The target is L-rhamnose mutarotase from Halobacteria.

Target sequence: MARIAFHLEIADGQREAYREAHEDVPEWLEEAYLDSDAGLETYSVFEQDGHVFGFMELEDPEAIEEVMETSDAQARWAEQMDGITVDDDSDQWMDEVYRMI

Starting nanobody (VHH), numbered sequentially along the chain: EVQLVESGGGLVKPGGSLRLSCAASGFTFSKRTMAWFRQAPGKEREFVSAILVRGKTYYADSVKGRFTISRDNAKNSLYLQMNSLRAEDTAVYYCAAARSIFFNITDQGDHVWGQGTLVTVSS

A model of the two together, with the target as the first chain:
């Protein structure tokens, strides 16, 4: 079971818009993730002060990366999020530096 | 400051080969999806190939089987090996770095771009 995490920043003044977008995440987006071969077990997104952290536990990180970077569902979602997140976030994937269990 | 510098373009006869390189700086190369695009005279820039962070590769149908994308994370470098070149491969080739892990890599919108290297395939 792999664990992967990412960070992004919310554009100035867009924290409420970001949170509102996630109040009713479309089924077509969730289905793209859940129907993939990634074996996704958990996916949580956390926000504080305009910083967003996502965490996933899954079997195949390459398969979920494929959903995120090549699927029509993710592209459609990214269009809805345009202007809400910072476009120049060069270090979005994070390193795991500790695992207790 | 993110910088992408392409090299290796030139004039080549049909059926020939070229290897393009892209030197990257100003960001954590190993954590970015990288791609090649091209723009022929009078046409829009089009997707050629991508390589994801974990190494999976994608190719436009027009180049599949002839082109090979690769990366060397230790050298911060992206490569495109182009074999069996055809006249329709003539274009300026651009190195691109994805700005987001939530963007379709085949779309040209939210990328950081190099200045391009010219490939001419002619008799």
């Amino acid at each position: 079971m792999a664990r992967i995490a990412f960070h992004l920043e919310i554009a100035d003044g867009q924290r409420e818009a970001y949170r509102e977008a996630h109040e009713d995440v479309p089924e077509w987006l969730e289905e793209a993730y859940l129907d993939s071969d990634a074996g996704l077990e958990t996916y949580s997104v956390f926000e504080q002060d305009g910083h967003v952290f996502g965490f996933m536990e899954l079997e195949d990180p390459e398969a979920i990366e494929e959903v995120m970077e090549t699927s029509d569902a993710q592209a459609r979602w990214a269009e809805q999020m345009d202007g809400i997140t910072v476009d120049d976030d060069s270090d979005q994937w994070m390193d795991e530096v500790y695992r207790m269990i | 400051e993110v910088q992408l510098v392409e090299s290796g373009g030139g004039l080549v006869k049909p059926g020939g080969s070229l290897r393009l390189s892209c030197a990257a700086s100003g960001f954590t190369f190993s954590k970015r999806t990288m791609a090649w695009f091209r723009q022929a005279p009078g046409k829009e820039r089009e997707f050629v190939s991508a390589i994801l962070v974990r190494g999976k590769t994608y190719y436009a149908d027009s180049v599949k089987g002839r082109f090979t994308i690769s990366r060397d994370n230790a050298k911060n470098s992206l490569y495109l090996q182009m074999n069996s070149l055809r006249a329709e491969d003539t274009a300026v080739y651009y190195c691109a770095a994805a700005r987001s892990i939530f963007f379709n890599i085949t779309d040209q919108g939210d990328h950081v771009w190099g200045q391009g290297t010219l490939v001419t395939v002619s008799s």

All structures and binding effects here come from computation, not measurement.

The first variant puts phenylalanine in place of the binder's Arg54, a CDR2 residue that lies against target Pro61 and Glu62. Against the target, this makes for an essentially unchanged predicted binder, so it is not kept. The ring adds contact with target Ile4, Glu65 and Trp93, but losses in CDR3 may offset that.

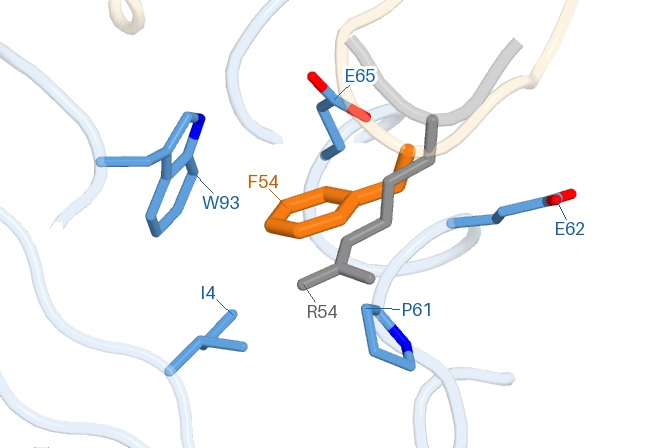
Phenylalanine (orange) in place of Arg54 (gray), with target Ile4, Pro61, Glu62, Glu65 and Trp93 (blue). Only one of the repeated predictions is pictured each time, with dashes for its possible hydrogen bonds; a bond that most other predictions lack is treated as absent in the text.

Next, lysine in place of Arg54 comes with methionine in place of Arg32, which grazes target Ser90. By the model's reckoning, this variant is a far weaker binder than the parent sequence. No reliable complex emerges, and neither mutation can be blamed alone.

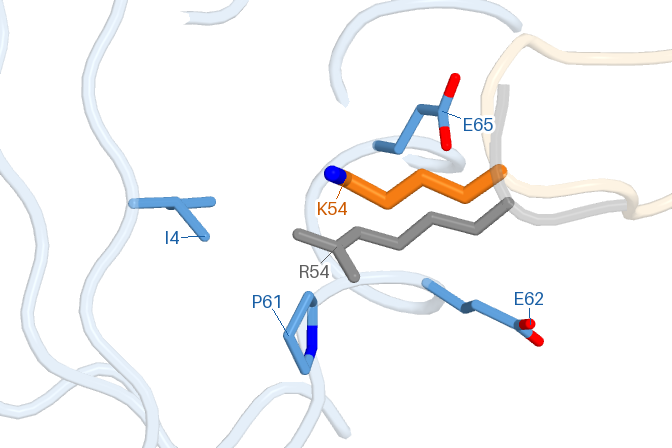
Lysine in place of Arg54, beside target Ile4, Pro61, Glu62 and Glu65.

Glycine in place of Leu52, which rests on target Glu65, is paired with proline in place of Ile105, whose backbone hydrogen-bonds to that of target Glu69. The likely effect is that binding gets weaker. The model cannot place this variant with confidence, though both mutations could disturb loop shape.

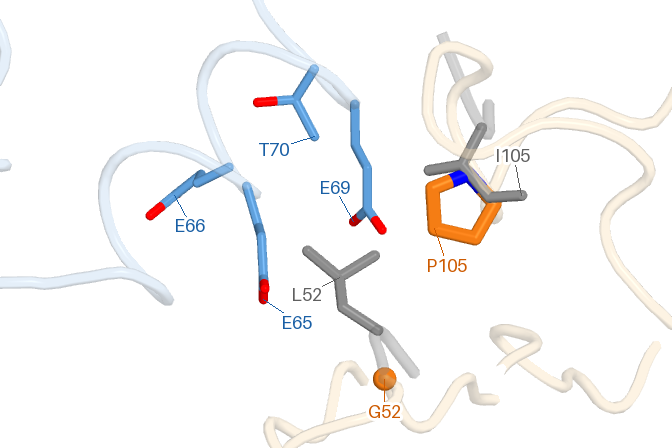
Glycine at 52 and proline at 105, near target Glu65, Glu66, Glu69 and Thr70.

Alanine in place of Leu52 shortens the side chain lying on target Glu65. This makes for a binder predicted to be about unchanged, and the parent sequence stays. Alanine still reaches Glu65, so leucine's bulk seems dispensable, even though some hydrogen bonds disappear elsewhere.

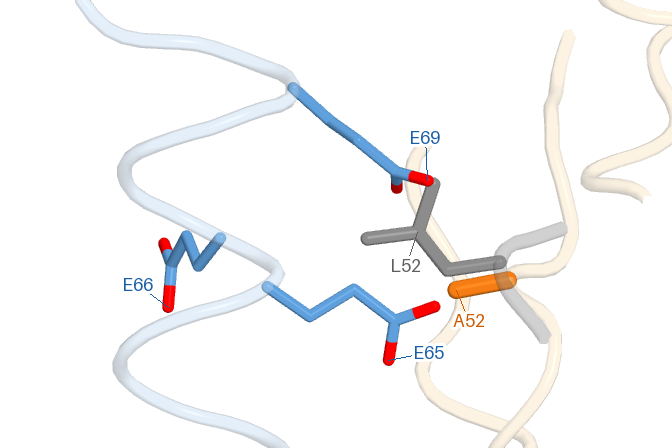
Alanine in place of Leu52, with target Glu65, Glu66 and Glu69.

In CDR3, leucine in place of Ile101 accompanies glycine in place of Ile105. Ile101 nestles among target Phe6, Met68, Gln92 and Trp93, while Ile105 holds the backbone bond to Glu69. The model rates this variant far weaker than the parent sequence. It yields no trustworthy structure; a poorer hydrophobic fit or a looser loop could be responsible.

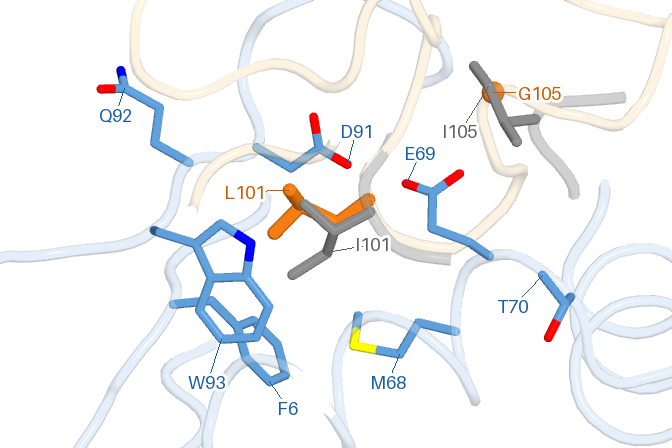
Leucine at 101 and glycine at 105, with target residues including Phe6, Met68, Glu69 and Trp93.

Phenylalanine in place of Arg54 returns, now with serine in place of Lys56, which contacts target Glu62 and forms a salt bridge with Glu66. The likely effect is that binding gets stronger, and both mutations enter the parent sequence. Phe54 again reaches target Ile4 and Trp93, while Ser56 only brushes Glu62. Since phenylalanine alone is neutral, serine appears to make the difference, at least alongside that ring. The contacts do not explain why.

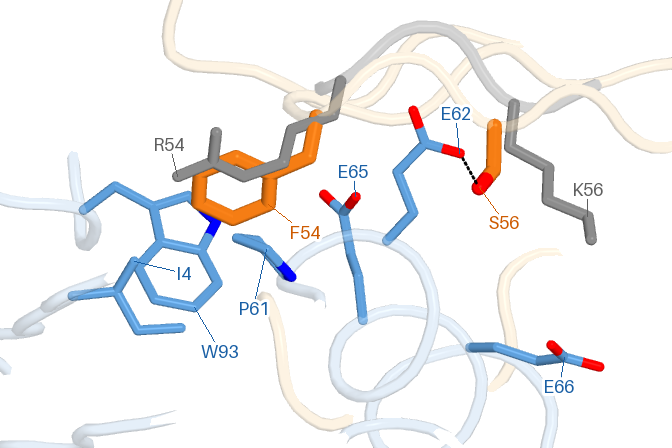
Phenylalanine at 54 and serine at 56, with target Ile4, Pro61, Glu62, Glu65, Glu66 and Trp93.

Leucine in place of Lys31 changes a CDR1 residue that forms a salt bridge with target Asp95. Against the target, this makes for a worse predicted binder. Leucine settles against target Trp93, which apparently does not repay the lost charge pair.

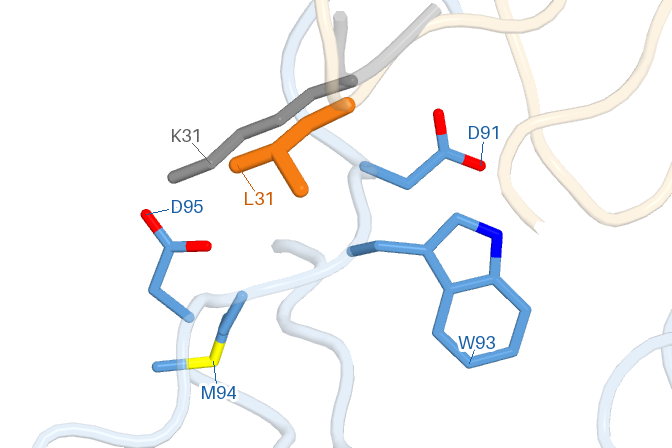
Leucine in place of Lys31, near target Asp91, Trp93, Met94 and Asp95.

Tyrosine in place of Thr28, which skims target Asp91, comes with methionine in place of Phe102, which sits against target Phe6, Leu8 and Met68. By the model's reckoning, this variant binds more weakly than the parent sequence. Both positions keep their neighbors, so the contacts neither explain the drop nor single out a mutation.

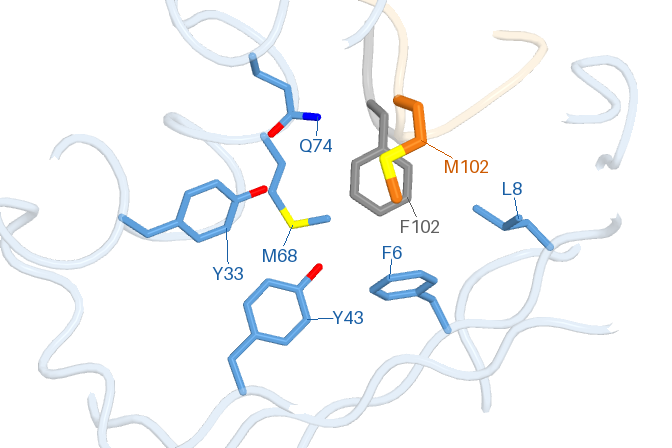
Methionine in place of Phe102, among target Phe6, Leu8, Tyr33, Tyr43, Met68 and Gln74.

Tyrosine in place of Phe102 adds a hydroxyl to the ring in that same hydrophobic patch. The expected effect is that binding gets weaker. The ring keeps target Phe6 and Leu8 but trades Met68 for Gln74, suggesting that a polar tip fits this spot less well.

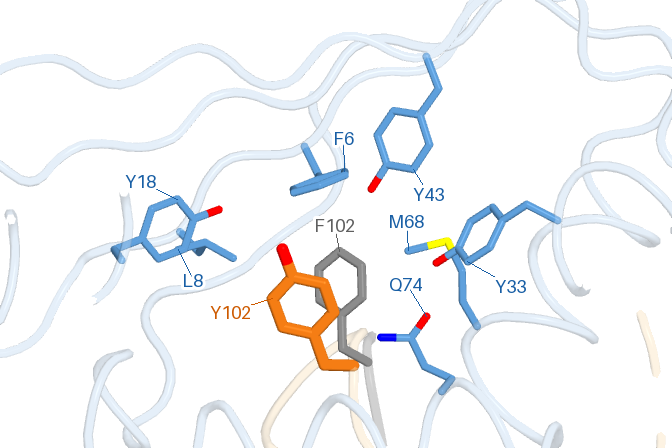
Tyrosine in place of Phe102, with target residues including Phe6, Leu8, Met68 and Gln74.

Histidine in place of Thr33, which hydrogen-bonds to target Glu69, joins tyrosine in place of Phe54, the ring beside target Ile4 and Trp93. Together they make for a far worse modelled binder. Both keep their contacts, although binder Ile105 now bonds to Glu69 without the backbone-to-backbone pairing. Crowding by histidine or an awkward hydroxyl is plausible, but the two cannot be separated.

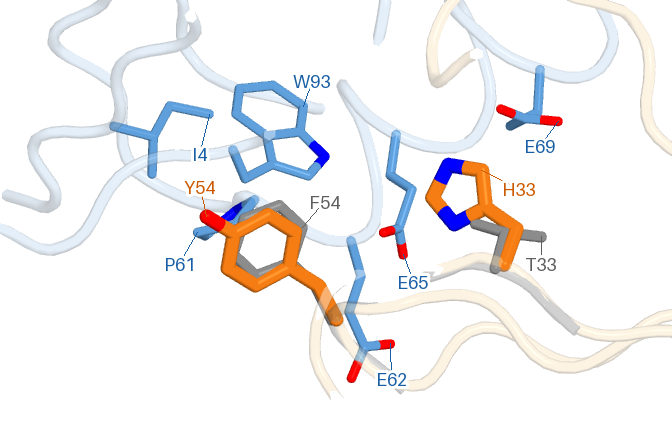
Histidine at 33 and tyrosine at 54, with target residues including Ile4, Glu65, Glu69 and Trp93.

Asparagine in place of Phe54 puts a small polar group where the ring meets target Ile4, Pro61, Glu62, Glu65 and Trp93. The model judges this variant a far weaker binder than the parent sequence. It finds no convincing bound arrangement. Perhaps asparagine is too short to cover a surface that both phenylalanine and arginine can lie along.

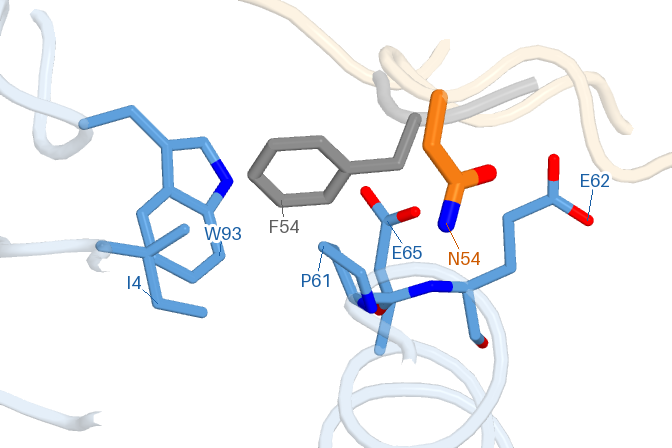
Asparagine in place of Phe54, laid onto the parent's pose beside target Ile4, Pro61, Glu62, Glu65 and Trp93.

Serine in place of Asn104 alters a CDR3 residue that leans on target Thr70. The likely effect is that binding gets neither stronger nor weaker, and asparagine stays. Serine hardly reaches target Glu69, but binder Ile105 takes up the Thr70 contact, which may compensate.

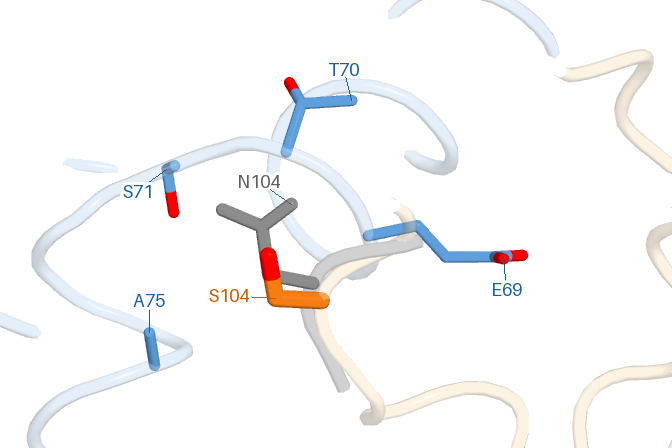
Serine in place of Asn104, near target Glu69, Thr70, Ser71 and Ala75.

Tryptophan in place of Ile101 and leucine in place of Phe102 change the pair covering target Phe6, Leu8 and Met68. This makes for a worse predicted binder. Trp101 gains target Glu69 but loses Gln92, including a backbone hydrogen bond, and Leu102 retains only Leu8. Shape therefore seems to matter here as well as hydrophobicity.

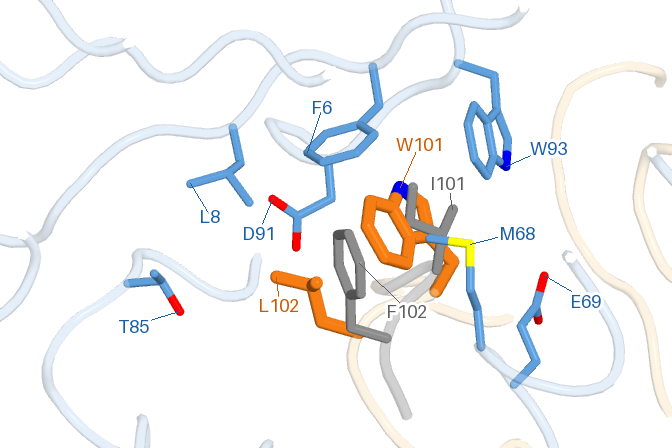
Tryptophan at 101 and leucine at 102, with target residues including Phe6, Leu8, Met68 and Trp93.

Tyrosine in place of Val53 enlarges a CDR2 residue that touches target Trp93 and bonds through its backbone to Glu65. By the model's reckoning, this variant is a stronger binder, and it becomes the parent sequence. Tyrosine keeps both contacts, and binder Lys31 gains a hydrogen bond to the Trp93 backbone. That bond, or a broader ring against the tryptophan, may explain the gain.

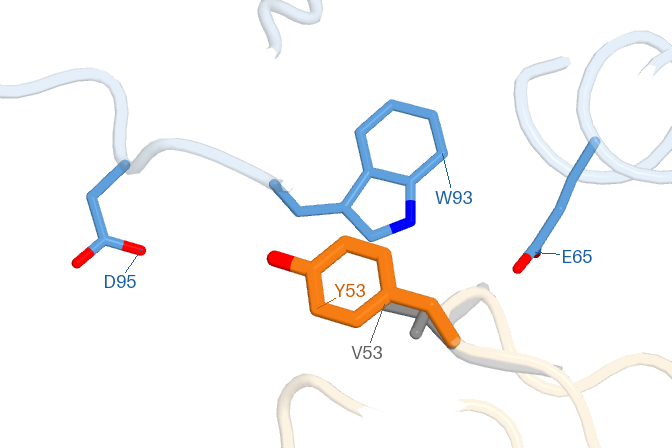
Tyrosine in place of Val53, with target Glu65, Trp93 and Asp95.

Asparagine in place of Lys31 changes a residue that now touches target Asp91, bonds to the Trp93 backbone and pairs with Asp95. The likely effect is that binding gets much weaker. Asparagine bonds to target Gln92 instead, and binder Thr28 and Arg32 lose hydrogen bonds to target Asp91 and Asp89. As with leucine, this acidic loop seems to miss lysine's reach and charge.

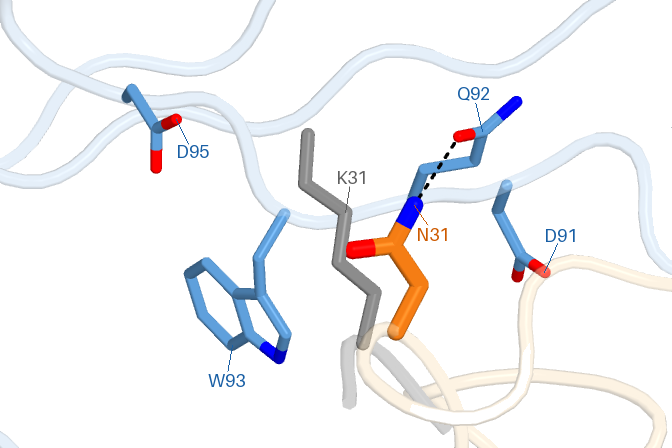
Asparagine in place of Lys31, near target Asp91, Gln92, Trp93 and Asp95.

Alanine in place of Phe103 removes a CDR3 ring resting on target Ala78 and Asp87. Against the target, this makes for a better predicted binder, and the mutation is kept. Alanine only grazes target Met68 and Glu69, and some polar contacts vanish nearby, so the contacts do not account for the gain. A smaller residue may let the loop sit more comfortably.

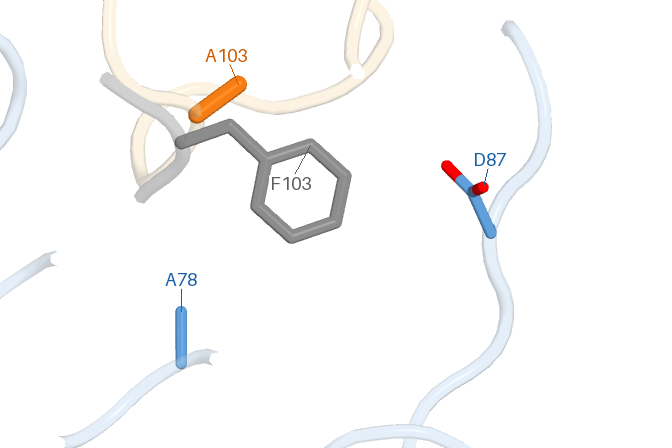
Alanine in place of Phe103, with target Ala78 and Asp87.

The best design overall carries Tyr53, Phe54, Ser56 and Ala103. Its interface is confidently modelled, and it is predicted to bind far better than the start.

Final sequence: EVQLVESGGGLVKPGGSLRLSCAASGFTFSKRTMAWFRQAPGKEREFVSAILYFGSTYYADSVKGRFTISRDNAKNSLYLQMNSLRAEDTAVYYCAAARSIFANITDQGDHVWGQGTLVTVSS

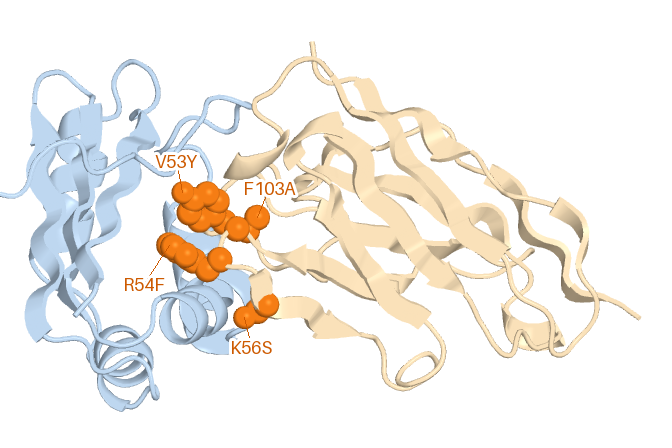
The final complex, with the target pale blue, the binder pale orange and the mutated side chains as orange spheres.

The predictions favor a binder that covers this target's hydrophobic patches and meets selected acidic residues around them. In CDR3, that means isoleucine at 101 and phenylalanine at 102 over target Phe6, Leu8, Met68 and Trp93, a small residue at 103, and Ile105 pairing backbones with target Glu69. In CDR2, they favor tyrosine at 53 and phenylalanine at 54 against target Trp93, with serine at 56. In CDR1, they favor lysine at 31 reaching target Asp95.

Binder positions 52 and 104 tolerate alanine and serine respectively. The clearest things to avoid are an uncharged residue at 31, a short polar one at 54 and a hydroxyl on the ring at 102. Replacing Ile101, or putting glycine or proline at 105, also looks unfavorable, though that evidence comes only from paired mutations.